# Mutating a helical minibinder against a DUF1090 protein

A methionine at the very end of the target chain stood out in this site: it was the only residue there that lay in a loop, and it offered a nonpolar side chain beside helices rich in charge. The target was a DUF1090 domain-containing protein from Jeongeupia sp. HS-3, and the binder was a 69-residue miniprotein.

Target sequence: MKSRVALMSLSGFLIVGMANAAGEVCTAKISDIENQIRQAREQHNDNRVQGLETALQQTRANCSEAGEQAKLEQRRADANAEVAEAQRDVSKAQRTLDQAKSEGRSAKKIADRQQKLDKAQRKLSERKAELKALGSM

Starting binder: SNEEDNRRFRRLARIKIAFLRNKIQKFLRAVGSGEDSPELREMLISIRKTLLVILELIIAKIEADAEEA

All structures and binding outcomes described here came from computational prediction, and none was measured.

At the start, binder helix 1 ran from target Lys123 and Arg127, past the terminal Met137, to Glu24 and Ala28. Binder helix 2 followed the target helix from Lys119 to Ala133. Each round made one mutation in the binder and was compared with the reference, the best design up to that point.

## Round 1: K26A

K26A, in helix 1, ranked lower than the starting design, which stayed the reference. Binder Lys26 had no consistent partner on the target, yet the alanine variant could not be placed with confidence. The contacts did not explain the loss.

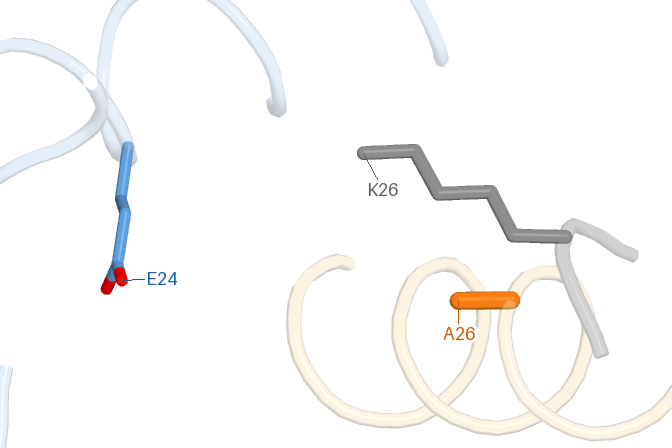
K26A near target Glu24, with the old side chain in gray, the new one in orange and target residues in blue. Here and below, any dashes link polar atoms that lie close in one sampled model; a bond that most other predictions lack is treated as absent in the text.

## Round 2: R8F

R8F, also in helix 1, was predicted to weaken binding and was dropped. Binder Arg8 had rested against target Glu130 and formed a salt bridge with it, despite the positive charge of target Arg127 nearby. With phenylalanine, no reliable binding arrangement emerged. Losing the ion pair probably cost more than relieving the repulsion gained.

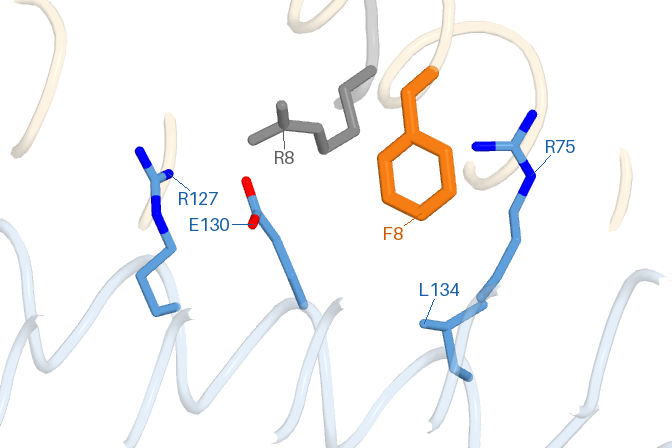
R8F with target Arg75, Arg127, Glu130 and Leu134.

## Round 3: R8D

The charge reversal R8D ranked below the reference. Its position on the target was uncertain, so no new contacts could be assigned. Aspartate might in principle have suited target Arg127, but it would also have faced Glu130 with a like charge, a plausible reason for the result. Binder Arg8 stayed.

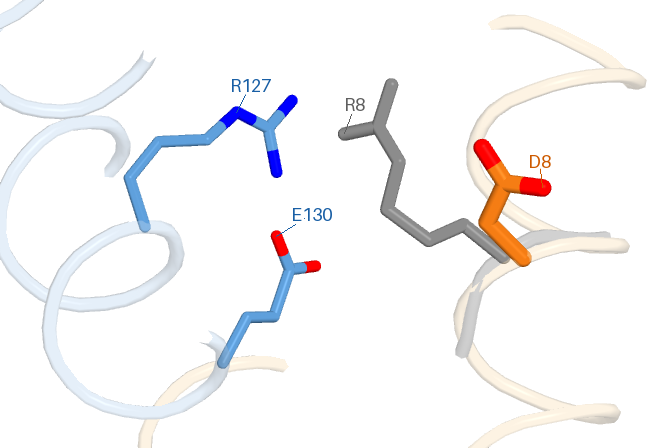
R8D laid onto the earlier design's pose, with target Arg127 and Glu130.

## Round 4: N22Y

N22Y, further along helix 1, was predicted to strengthen binding greatly and became the reference. Binder Asn22 had only grazed target Thr27, whereas the tyrosine lay against Glu24, Thr27 and Ala28. These residues spanned about one turn of a target helix, and the broad ring probably covered a surface that the short amide could hardly reach.

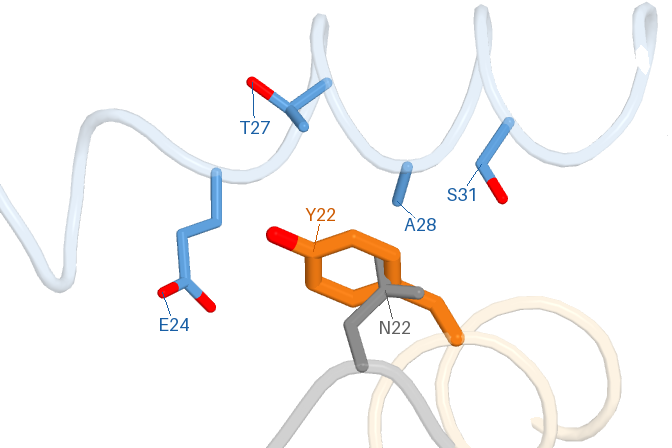
N22Y with target Glu24, Thr27, Ala28 and Ser31.

## Round 5: L12N

With L12N in helix 1, the design ranked far lower, so leucine was retained. Binder Leu12 had nestled against target Glu130 and Ala133, while asparagine kept only a glancing contact with Glu130. Binder Phe19 also lost touch with target Val25. The position appeared to need nonpolar bulk, which can cover both an alanine and the hydrocarbon stem of a glutamate.

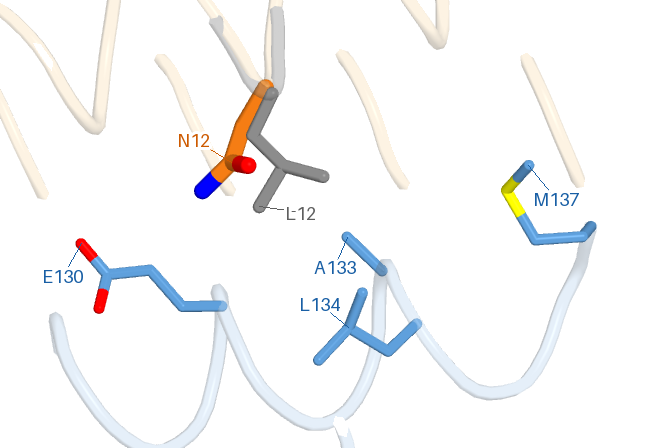
L12N with target Glu130, Ala133, Leu134 and Met137.

## Round 6: I15E

I15E, in the middle of helix 1, was predicted to be advantageous and joined N22Y in the reference. Binder Ile15 had leaned on target Met137, but the glutamate formed a salt bridge with target Arg75 instead. That pairing seemed to outweigh the loss of nonpolar contact, both here and between binder Phe19 and target Val25.

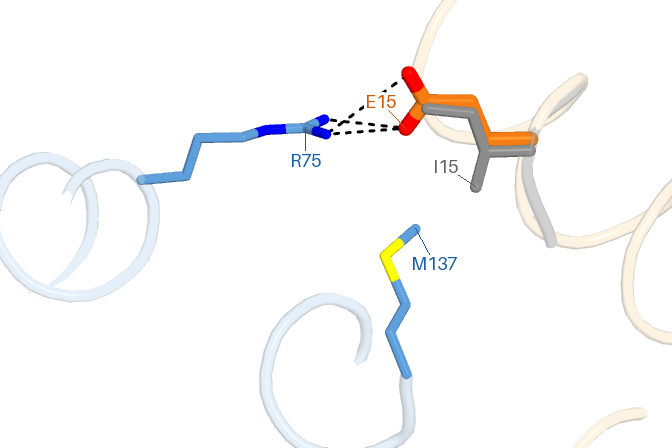
I15E with target Arg75 and Met137.

## Round 7: S46K

S46K, in helix 2, ranked about level with the reference and was not carried forward. Neither serine nor lysine engaged the target consistently, so the added charge presumably had little to act on.

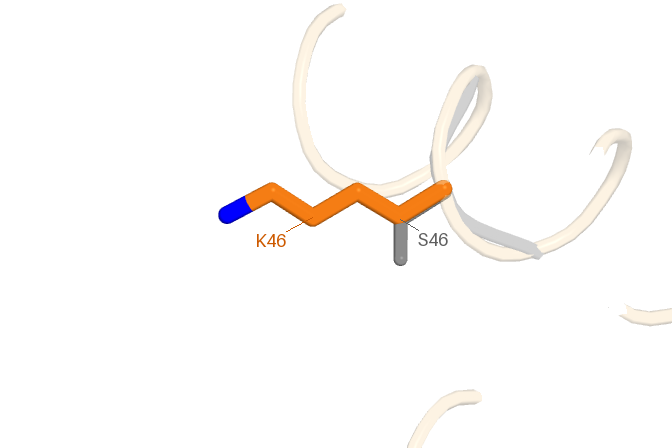
S46K, with no target residue close enough to be drawn.

## Round 8: R8Y

R8Y was predicted to be severely damaging and was discarded. In this reference, binder Arg8 paired with target Glu82 and still lay near Arg127. The tyrosine variant gave no trustworthy model of the complex. Taken with phenylalanine and aspartate, this suggested that a long, positive side chain was useful here for reaching the target's acidic groups.

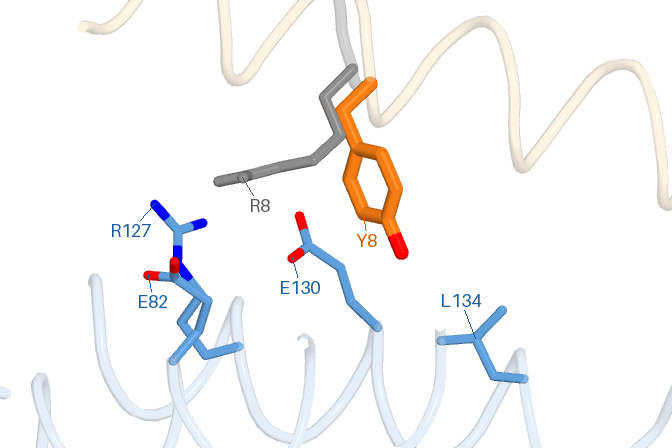
R8Y with target Glu82, Arg127, Glu130 and Leu134.

## Round 9: L57K

The helix 2 mutation L57K ranked far lower, leaving the reference unchanged. Binder Leu57 had sat against target Ala129 and Glu130, and with lysine the binder's placement became uncertain. Although a glutamate was nearby, the leucine had been making close nonpolar contact, and partly burying a charge there was probably costly.

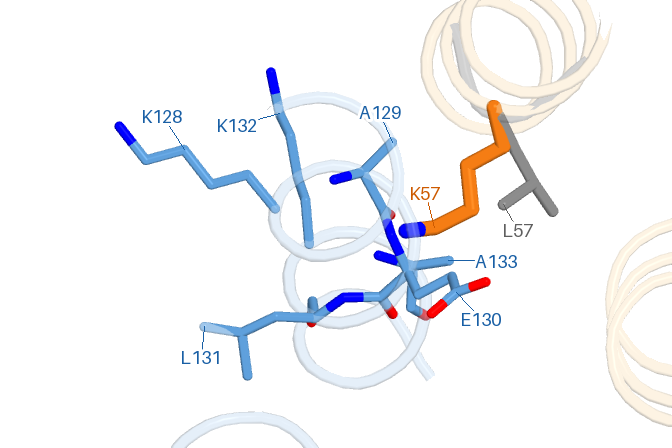
L57K laid onto the earlier design's pose, with target residues Lys128 through Ala133.

## Round 10: E15R

Predicted binding weakened sharply with E15R, and the glutamate stayed. The salt bridge from binder Glu15 to target Arg75 gave way to a close approach of positive charges, and binder Leu12 lost its contact with target Ala133. Turning attraction into repulsion was the likeliest cause.

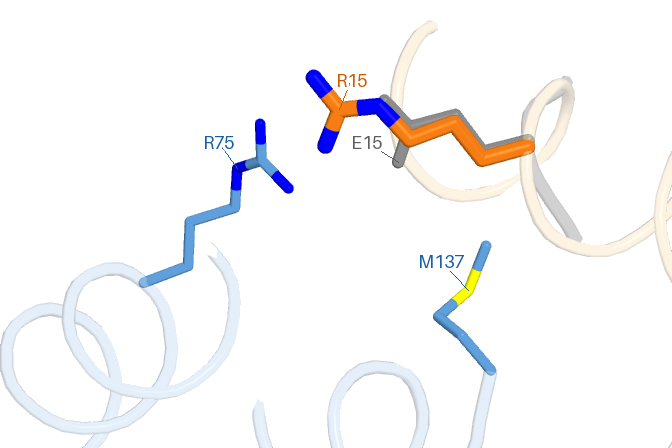
E15R with target Arg75 and Met137.

## Round 11: Y22R

Y22R ranked lower and was set aside. Binder Tyr22 had covered target Glu24, Thr27 and Ala28 and, in this reference, hydrogen-bonded to Glu24. Arginine merely brushed Ala28 and Met137. Neighboring binder residues lost contacts too: Phe19 left target Ala28, Gln25 lost its hydrogen bond to target Ser31, and Lys26 lost its salt bridge with target Glu24. The rigid ring may have seated this whole stretch of helix in a way a flexible chain could not.

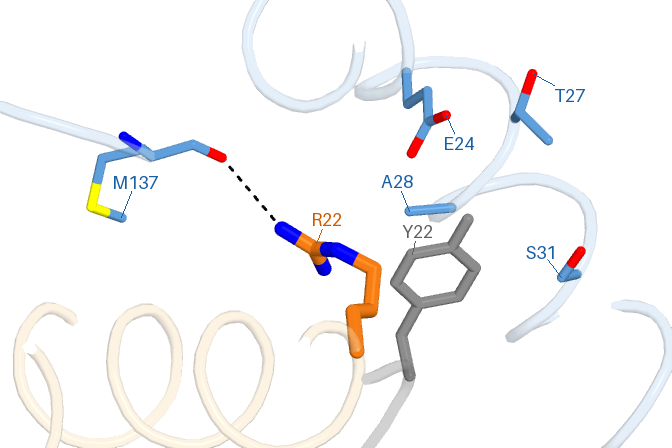
Y22R with target Glu24, Thr27, Ala28, Ser31 and Met137.

## Round 12: E15V

E15V was predicted to be damaging and was not kept. Valine gave up the salt bridge to target Arg75 and found no lasting contact in exchange. The penalty was smaller than with arginine, as might be expected from removing an attraction without adding a repulsion.

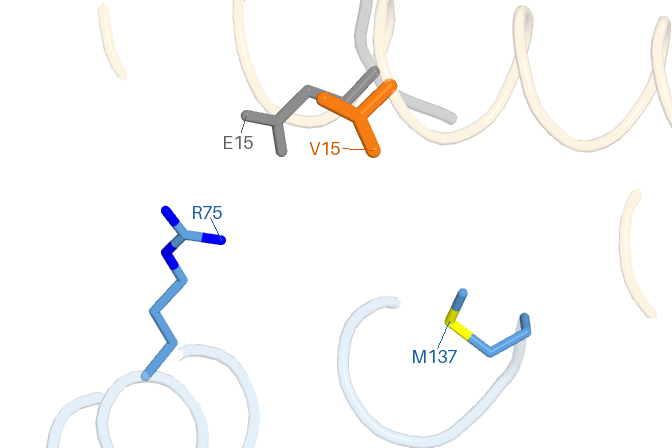
E15V with target Arg75 and Met137.

## Round 13: R21N

R21N, in helix 1, ranked below the reference, so the arginine remained. Both the old and the new side chain only skimmed target Asn35, and the contacts offered no explanation for the difference.

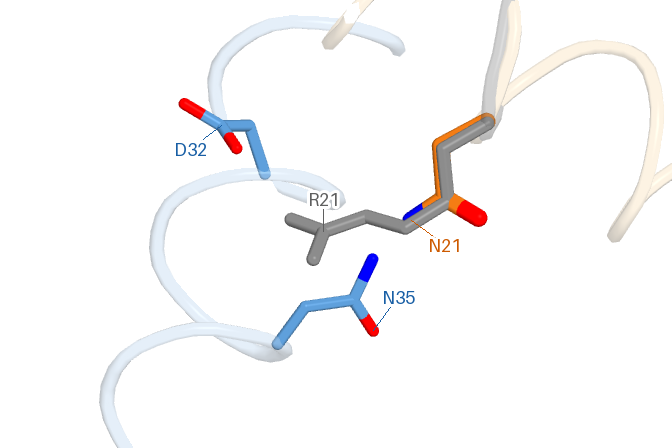
R21N with target Asp32 and Asn35.

## Round 14: K16M

K16M, in helix 1, ranked higher and was added to the reference. Binder Lys16 had hydrogen-bonded to the backbone of target Ala133 and Ser136 while lying against Ala133 and Met137. Methionine kept the nonpolar contacts without the hydrogen bonds. A similarly long but uncharged chain probably suited this patch because it avoided the cost of stripping water from lysine's amino group.

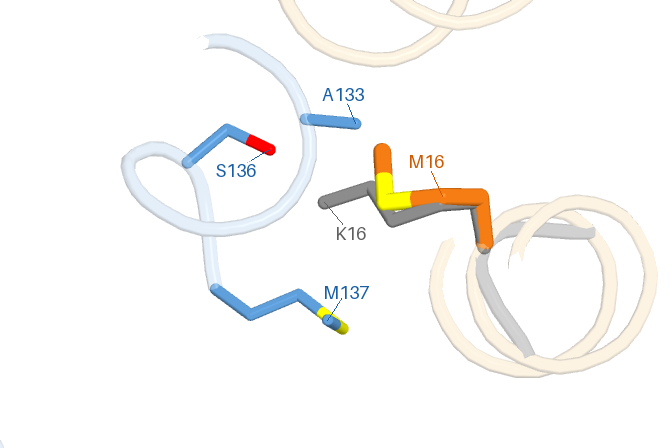
K16M with target Ala133, Ser136 and Met137.

## Round 15: E15D

Shortening the acidic side chain with E15D was predicted to weaken binding, and binder Glu15 was retained. Aspartate still formed a salt bridge with target Arg75. Nearby, however, target Asp32 switched its salt bridge from binder Arg14 to binder Arg21, which no longer lay close to target Arg38. Charge alone was apparently not enough, and the shorter reach may have forced a less favorable arrangement of the neighbors.

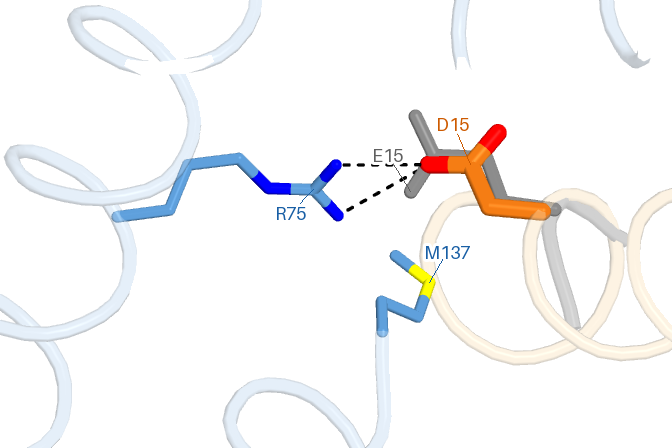
E15D with target Arg75 and Met137.

## Round 16: V53I

V53I, in helix 2, was predicted to be tolerated, with no clear change in rank, and was not adopted. Isoleucine met target Lys132 and Ala133 just as valine had, so the extra methyl group found no new partner. The salt bridge between binder Arg14 and target Asp32 disappeared here too, which cautioned against blaming the E15D result on that loss alone.

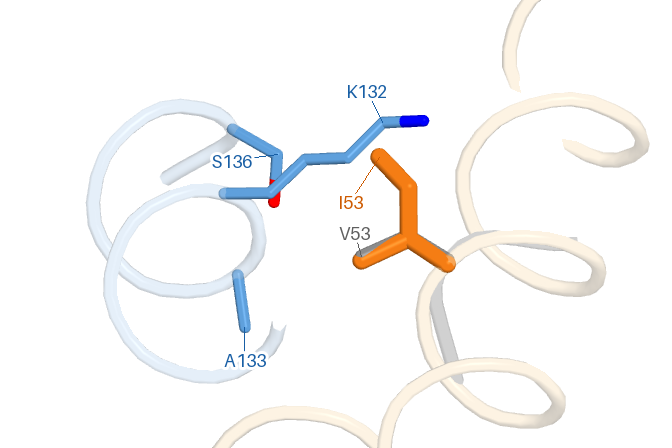
V53I with target Lys132, Ala133 and Ser136.

## The design with I15E, K16M and N22Y

The best design carried I15E, K16M and N22Y, all in helix 1. It ranked far higher than the start, and its interface was predicted with confidence.

Final binder: SNEEDNRRFRRLAREMIAFLRYKIQKFLRAVGSGEDSPELREMLISIRKTLLVILELIIAKIEADAEEA

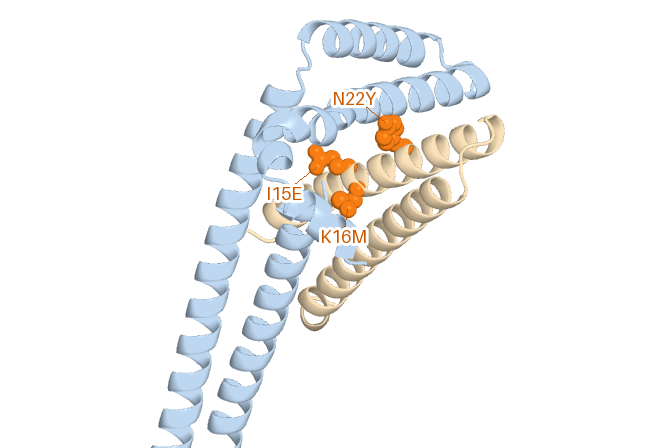
The final complex, with the target in pale blue, the binder in pale orange and the side chains changed by I15E, K16M and N22Y as orange spheres.

## What this target wants from a binder

The predictions favored close, largely nonpolar contact at the end of the target chain: binder Leu12 and Leu57 against the helix from Ala129 to Leu134, and Met16 against Ala133 and Met137. Either valine or isoleucine served at binder position 53. At position 22, they favored a tyrosine ring across target Glu24, Thr27 and Ala28.

Around those patches, they favored charges with the right sign and reach: glutamate at binder position 15 for target Arg75, and arginine at position 8 for target Glu82 or Glu130. Binder Arg21 and Lys26 were also preferred to the replacements tried, for less clear reasons, although Lys26 ended up paired with target Glu24. Salt bridges from binder Asp5, Glu56, Lys61 and Glu67 appeared in the final model but were never tested by mutation.

The changes to avoid, by these predictions, were polar or charged replacements for Leu12 and Leu57, aromatic or acidic residues at position 8, asparagine or arginine at position 22, and a nonpolar, shorter or, above all, positive side chain at position 15.